Engineer: The target is acyl carrier protein from Dialister: MQDKIADLLKDINGKDRISDFNMDLFENDMLDSLGIAQLVAALEENFNIEIDPEDILPENFSTINEISALVRKYMA

The starting antibody Fv, numbered sequentially along each chain: VH: QVQLQESGPGLVKPSQTLSLTCTVSGGSLDGILEDWSWIRQPPGKGLEWIGVIQYRGKTNYSPSLKSRVSISWDTSKNQFSLKLSSVTPADTAVYYCARSDIFYFYGAFDYWGQGTMVTVSS VL: QSALTQPPSVSGTPGQSVTISCAGANNDVRLLNFLSWYQQLPGTAPKLMIYKVNKRASGIPDRFSGSKSGNTASLTISGLQAEDEADYYCASLGEDNVTVFGTGTKLTVL

Predicted complex (target, then binder):
């Protein structure tokens, strides 16, 4: 799951693929507001989920591991 | 309901720095879904986007203005500010601050300030 | 990065439909829906009318509609009213998270 999220982020931001899944995505300029909107759409499509907008919070998108935890919450 | 209000001097001399502040009420600046922009409109002309500030103070600027523009914020005062350096009469415009929402409104500007006229003249 | 091209002016009579075009919309498939329309009455700030190509903002009458075909977006105003006389702007997001406004269209109601 984390590897697929890393691939999605690379497609969105056009930067080097992330290997440290605990790296802060905001501090390292890997994700911004437009990137979050694009990532949510990509996550919903690739994992066949529908993310509640109320879960779109900084703490859920700060790292690939946090994004992975959010996706798993919806894959019940 | 979010409200935005521009403030700053209405007259600036050529070569000086234009400095404006937008005060936001009814919401906070630190959300990850909301972006905060400056937009200007010269008299009788169209709208020109200047730049944006977003979560953690990240900025993006219009390529045509990037060398002269700086946008900053003070989240404790719920304010964000524009500085435009080395102004000329071509910078005479109404200056708006605006909020956009990338997720719900697909980058549309759903809230605008009333605008403030800035004249650059000797 | 190119400015969005709109006709400088359009006109119609009350009850007619008019269409305002916005050419040069974004090619990036991830940004195709990041298009909006604004009405600006004289001496006032712009007002959001349409977002996501064809979604009306809260309180906007259904006689305002948006559409897109290829790289051209359109705002259609049906049942034209005198109060619709204003300037209209489209806007889109560019590939570098830069917003680009259209050149603007003056709508005159005859």
């Amino acid at each position: 799951m984390q590897d697929k999220i890393a691939d999605l982020l690379k497609d969105i931001n056009g930067k080097d693929r992330i290997s440290d899944f605990n790296m802060d995505l905001f501090e390292n300029d890997m994700l911004d507001s437009l990137g979050i909107a694009q990532l949510v759409a990509a996550l919903e499509e690739n994992f066949n989920i529908e993310i509640d907008p109320e879960d779109i919070l900084p703490e859920n998108f700060s790292t690939i591991n946090e994004i992975s935890a959010l996706v798993r919450k919806y894959m019940a | 309901q979010v409200q935005l209000q521009e403030s700053g001097p209405g007259l600036v001399k050529p070569s000086q720095t234009l400095s404006l502040t937008c005060t936001v009420s009814g919401g906070s600046l630190d959300g990850i879904l909301e972006d905060w922009s400056w937009i200007r409109q010269p008299p009788g002309k169209g709208l020109e986007w200047i730049g944006v500030i977003q979560y953690r103070g990240k900025t993006n600027y219009s390529p045509s203005l990037k060398s002269r523009v700086s946008i900053s914020w003070d989240t404790s005062k719920n304010q964000f500010s524009l500085k435009l350096s080395s102004v000329t009469p071509a910078d005479t415009a109404v200056y708006y601050c605006a909020r956009s929402d990338i997720f719900y409104f697909y980058g549309a500007f759903d809230y605008w300030g009333q605008g403030t006229m800035v004249t650059v003249s000797s | 990065q190119s400015a969005l091209t709109q006709p400088p002016s359009v006109s119609g009579t009350p009850g007619q439909s008019v269409t305002i075009s916005c050419a040069g919309a974004n090619n990036d498939v991830r940004l195709l829906n990041f298009l909006s329309w604004y009405q600006q009455l004289p001496g006032t700030a712009p007002k959001l009318m349409i977002y996501k190509v064809n979604k009306r903002a809260s309180g906007i009458p259904d006689r305002f509609s948006g559409s897109k075909s290829g790289n051209t977006a359109s705002l259609t105003i049906s049942g034209l009213q005198a109060e619709d006389e204003a300037d209209y702007y489209c806007a889109s997001l560019g590939e570098d998270n830069v917003t680009v406004f259209g050149t603007g269209t003056k709508l005159t109601v005859l």

Analyst: All structures and outcomes here are computed, not measured in an experiment.

Engineer: Round one makes heavy I32V and Y55R with light L31D and N97A. Heavy I32 touches target I36, I56, L57 and P58, heavy Y55 touches F26 and P58, and both light residues touch L34. Does this strengthen binding?

Analyst: No, predicted binding gets weaker. No reliable pose emerges, so the cause is unclear.

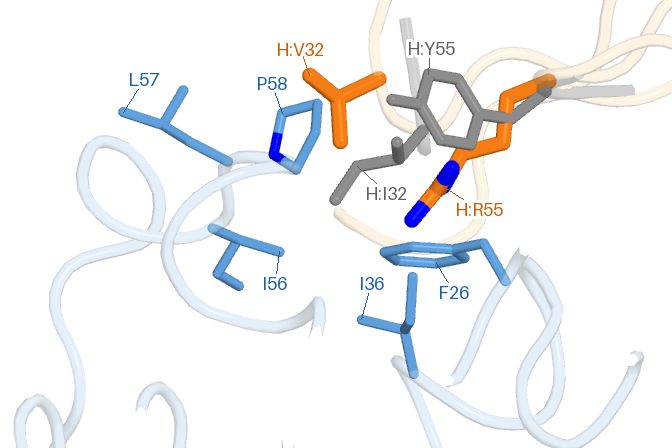
Heavy Y55R and I32V overlaid near target F26, I36 and P58, with old side chains gray, new ones orange and target residues blue. These views use one predicted model apiece and draw its polar contacts as dashes; some don't hold up in repeat predictions, and the text doesn't count them.

Engineer: Next come heavy R56K and K58Y with light L31V and F34L. Heavy R56 meets target F26 and pairs with E27, heavy K58 pairs with D29 and D32, and both light residues contact L34. Would I regret ordering it?

Analyst: Probably; modelled binding gets far worse, with no dependable pose. Removing lysine's charge beside those aspartates may contribute.

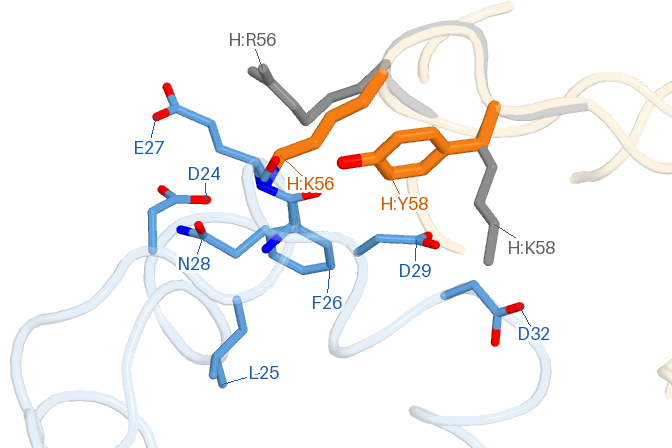
Heavy R56K and K58Y overlaid near target E27, D29 and D32.

Engineer: Take heavy D35F, F103K and F105G with light L32Y. Heavy D35 hydrogen-bonds to target S33, heavy F103 lies against A37, V40, P53 and I56, and the others make no lasting contact. Does stronger binding result?

Analyst: Yes, stronger binding is predicted, making this the running best. The pose shifts: heavy F35 covers target S33 and L34, heavy K103 keeps P53 and I56, and heavy R56 loses its salt bridge to E27. Covering the greasy L34 may help, but no mutation can be credited individually.

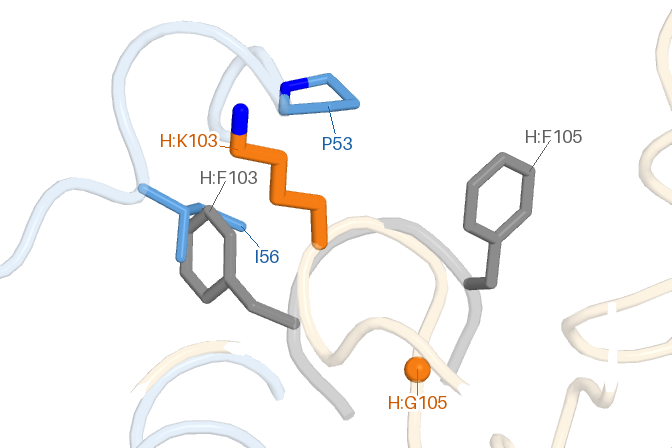
Heavy F103K and F105G, with target P53 and I56.

Engineer: On that design, consider heavy K103W with light N33M, F34H and N97W. Heavy K103 touches target P53 and I56. Light N33 has no steady partner, light F34 meets A37 and A41, and light N97 touches L34 and hydrogen-bonds to Q38. Is it a downgrade?

Analyst: Yes, a large predicted downgrade. The placement is uncertain, though the bulky tryptophans could be hard to accommodate.

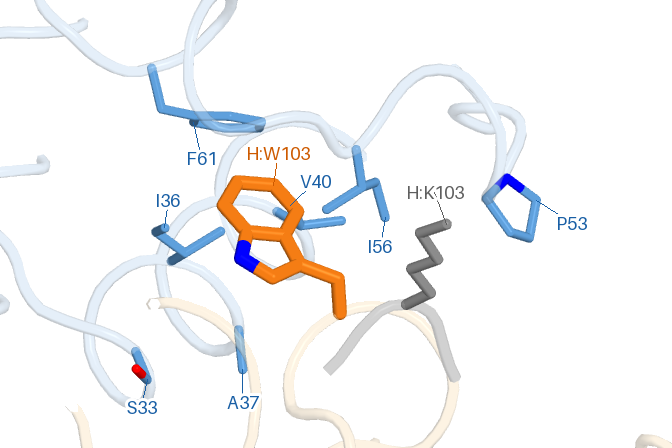
Heavy K103W overlaid near target V40, P53 and I56.

Engineer: Is heavy K103Y alone, in that CDR-H3 spot against target P53 and I56, a gain or a loss?

Analyst: Seemingly a loss, as computed. Tyrosine keeps both partners, but heavy I32 leaves target D32 and heavy L33 leaves P58. A rigid ring may nudge the other loops out of place.

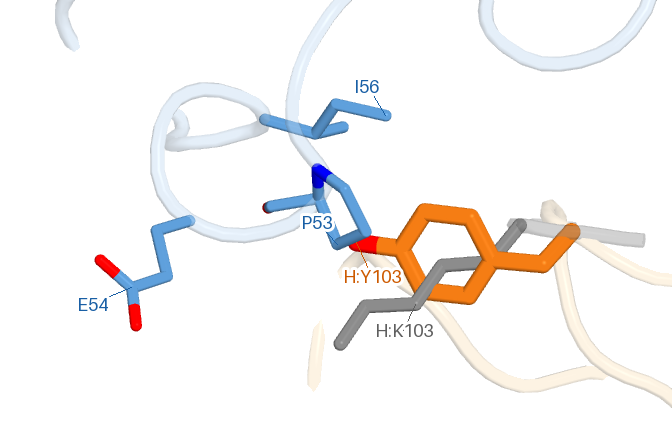
Heavy K103Y, with target P53, E54 and I56.

Engineer: Heavy Q54, in CDR-H2, touches target D32 and hydrogen-bonds to S33 and the backbone of S33 and L34. Tag Q54Y: better, worse or tie.

Analyst: Worse, by prediction. Tyrosine only rests against target L34. In these surroundings, that apparently fails to repay the lost hydrogen bonds.

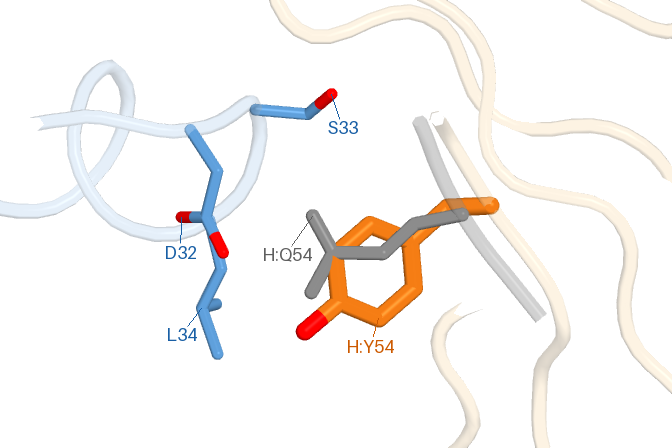
Heavy Q54Y, with target D32, S33 and L34.

Engineer: Do heavy F35N, Y55R and Y106N strengthen binding? F35 covers target S33 and L34, Y55 grazes F26 and S33, and Y106 touches L34.

Analyst: No, modelled binding weakens. Heavy N35 hydrogen-bonds to target S33, N106 still touches L34, and R55 and R56 both pair with E27. However, heavy I32 loses D32, I36 and its bond to S33. The new polar contacts seemingly cannot replace the lost packing.

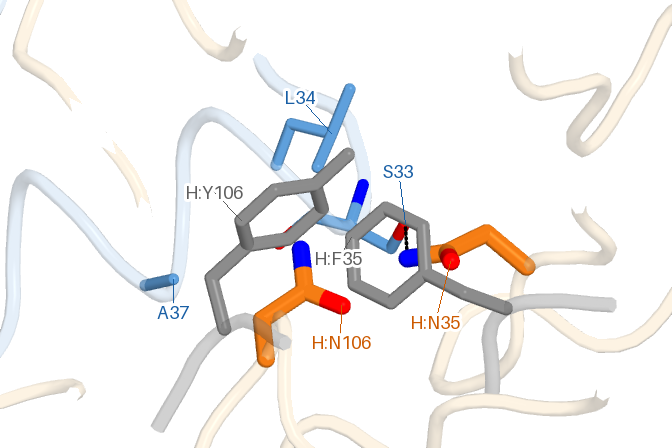
Heavy Y106N and F35N, with target S33, L34 and A37.

Engineer: Would I regret heavy G31T, I32Q, R56K and K103L? G31 brushes target S33; I32 contacts F26, D32, I36 and P58 and bonds to S33 through its backbone. R56 bonds to F26's backbone, and K103 touches P53 and I56.

Analyst: Probably; binding is expected to be far worse. There is no trustworthy pose, but polar glutamine seems ill suited to isoleucine's largely hydrophobic site.

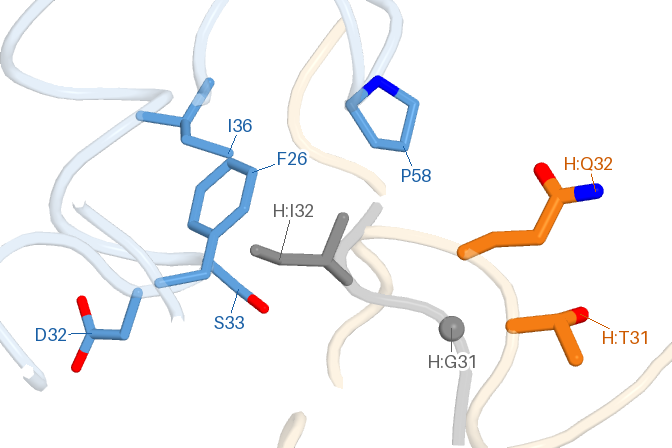
Heavy I32Q and G31T overlaid near target F26, S33 and I36.

Engineer: Does heavy I32F alone, at that same CDR-H1 site, bring stronger binding than the running best?

Analyst: No, computed binding weakens. Phenylalanine keeps target F26, I36, P58 and the backbone bond, and trades D32 for L57. But heavy L33 loses P58, and heavy Q54 and R56 each lose hydrogen bonding. Size and shape probably matter alongside hydrophobicity.

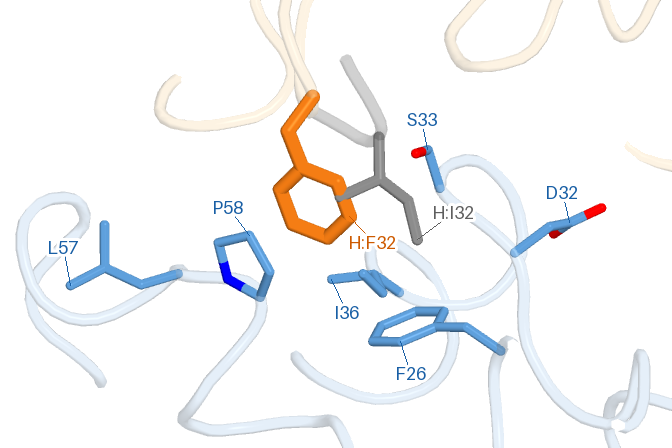
Heavy I32F, with target F26, I36, L57 and P58.

Engineer: Is heavy K103R, replacing the lysine against target P53 and I56, a downgrade?

Analyst: No, essentially a lateral move in the predictions, so lysine stays. Arginine touches the same residues. A long, flexible, positive side chain may suit this acidic target, although no salt bridge appears here.

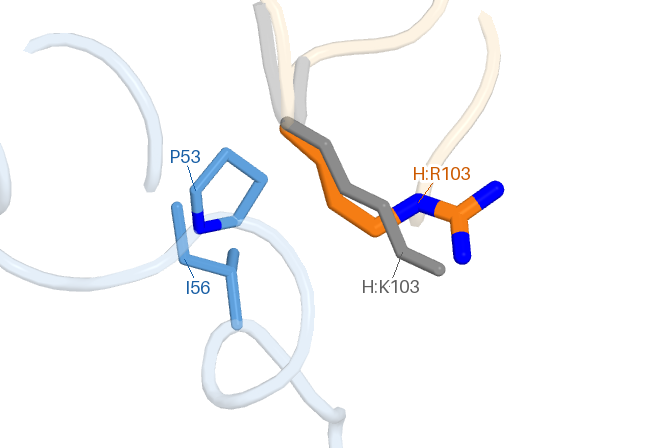
Heavy K103R, with target P53 and I56.

Engineer: Now heavy I32N and Q54N with light F34L and N97W. Heavy I32 sits among target F26, I36 and P58, heavy Q54 bonds to S33 and L34, light F34 meets A37 and A41, and light N97 bonds to Q38. Gain or loss?

Analyst: Seemingly a large loss in predicted binding. Several established contacts are altered together, and without a credible pose I cannot apportion blame.

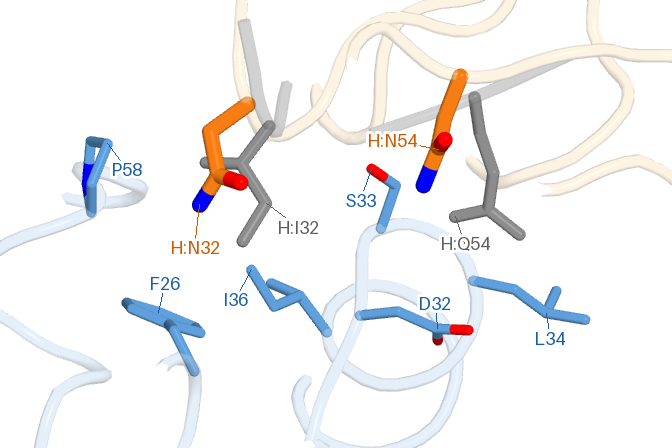
Heavy I32N and Q54N overlaid near target F26, S33 and L34.

Engineer: Tag heavy I32N, F35Y and Y106V. I32 occupies that hydrophobic site, F35 covers target S33 and L34, and Y106 touches L34.

Analyst: Far worse, as modelled, with no settled pose. Every polar replacement of heavy I32 has accompanied a large drop, which is suggestive, but none came alone.

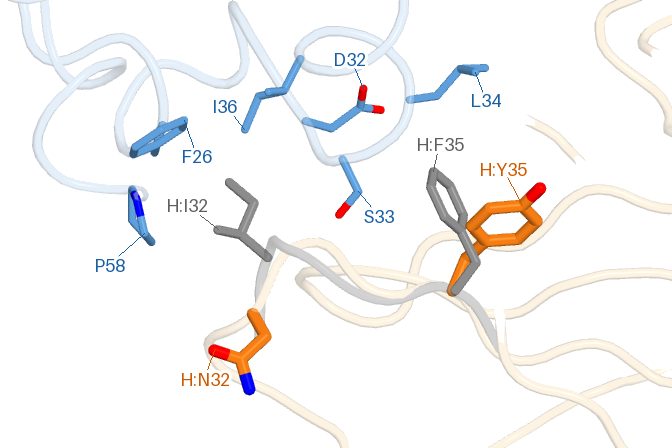
Heavy I32N and F35Y overlaid near target S33, L34 and I36.

Engineer: Heavy Q54Y returns with heavy Y55F and Y106P. Q54 bonds to target S33 and L34, Y55 skims F26 and S33, and Y106 touches L34. Does this strengthen binding?

Analyst: Yes, predicted binding strengthens, and this becomes the running best. Heavy Y54 makes only glancing contact, but F55 settles against target F26, D32 and S33, and P106 against L34 and A37. Heavy I32 gives up D32 and I36. Since Q54Y alone hurt, the closer packing of its companions probably compensates or changes its setting.

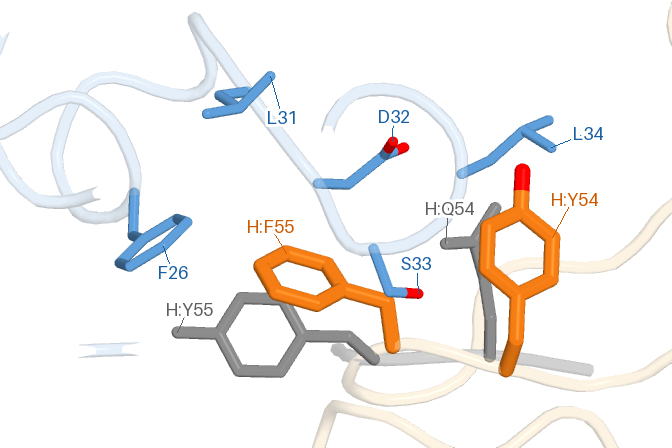
Heavy Q54Y and Y55F, with target F26, D32, S33 and L34.

Engineer: Light L31, in CDR-L1, has no stable target contact by now. Would I regret L31N?

Analyst: No, computed binding improves greatly, and we carry it forward. Asparagine hydrogen-bonds to target Q38, while neighboring light R30 now touches I12 and Q38 and bonds to I12's backbone. A small amide likely suits the polar glutamine and helps seat the loop.

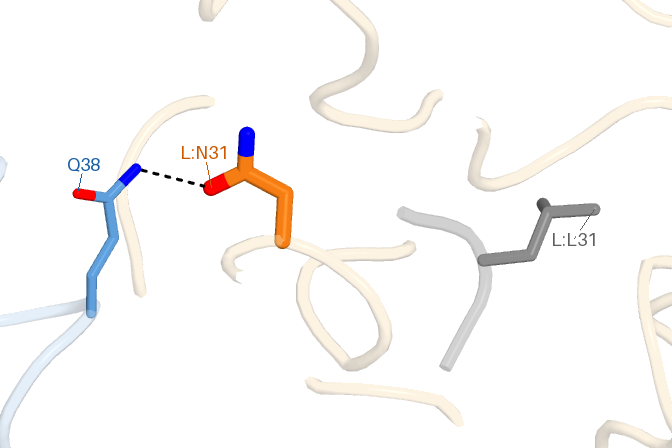
Light L31N, with target Q38.

Engineer: Do heavy F55W, R56E, K58G and P106E bring stronger binding? F55 contacts target F26, D32 and S33, R56 grazes F26, K58 pairs with D29 and D32, and P106 meets L34 and A37.

Analyst: No, binding is predicted to weaken sharply, and the pose is unresolved. Removing positive charges and adding glutamates plausibly repels this acidic surface.

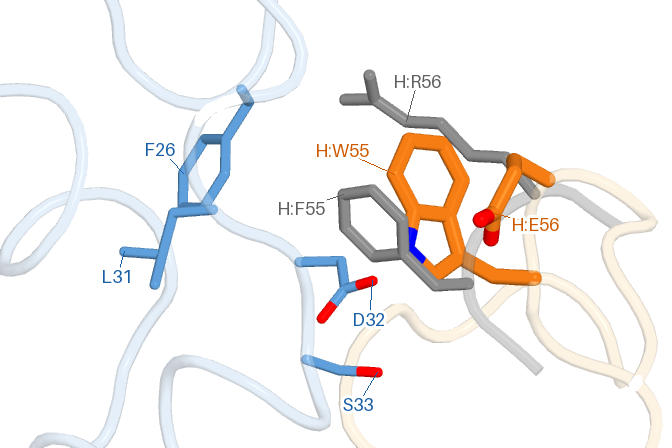
Heavy F55W and R56E overlaid near target F26, D32 and S33.

Engineer: Is heavy F55L alone, replacing the ring against target F26, D32 and S33, a downgrade?

Analyst: Yes, a large one in the model. Leucine only brushes target S33, and heavy L33 loses P58, though heavy R56 bonds to F26's backbone. Leucine apparently lacks the ring's reach and flat face.

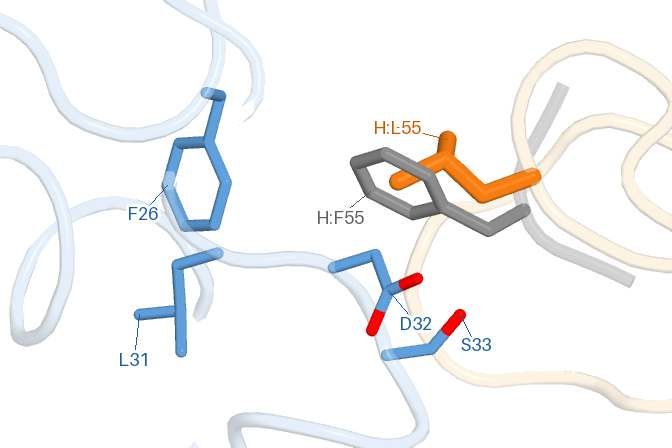
Heavy F55L, with target F26, D32 and S33.

Engineer: Which design is best overall?

Analyst: The one combining heavy D35F, Q54Y, Y55F, F103K, F105G and Y106P with light L31N and L32Y. It has a confidently modelled interface and is predicted to bind far better than the start: VH: QVQLQESGPGLVKPSQTLSLTCTVSGGSLDGILEFWSWIRQPPGKGLEWIGVIYFRGKTNYSPSLKSRVSISWDTSKNQFSLKLSSVTPADTAVYYCARSDIKYGPGAFDYWGQGTMVTVSS VL: QSALTQPPSVSGTPGQSVTISCAGANNDVRNYNFLSWYQQLPGTAPKLMIYKVNKRASGIPDRFSGSKSGNTASLTISGLQAEDEADYYCASLGEDNVTVFGTGTKLTVL

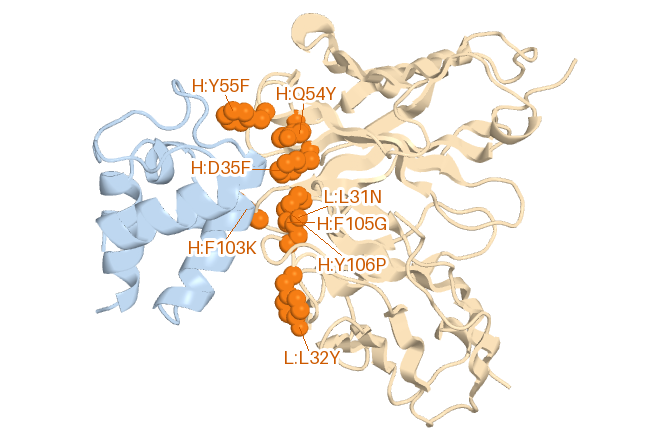
The whole final complex, with the target pale blue, the binder pale orange and side chains that differ from the start as orange spheres.

Engineer: What does this target want from a binder?

Analyst: The predictions favor hydrophobic cover over the target helix bearing S33, L34 and A37, supplied by heavy F35, I102 and P106 and light F34. They favor phenylalanine at heavy 55 against target F26, and isoleucine at heavy 32 near P58. Around these, they favor polar partners: light N31 and N97 for target Q38, light R30 for I12's backbone, heavy K58 for D29 and D32, and light K55 for E50. Lysine or arginine suits heavy 103 beside target P53.

They disfavor leucine at heavy 55, phenylalanine at heavy 32, tyrosine at heavy 103, and heavy Q54Y without its companions. Less certainly, since these changes came only in groups, they argue against polar residues at heavy 32, removing heavy K58, and adding acidic side chains.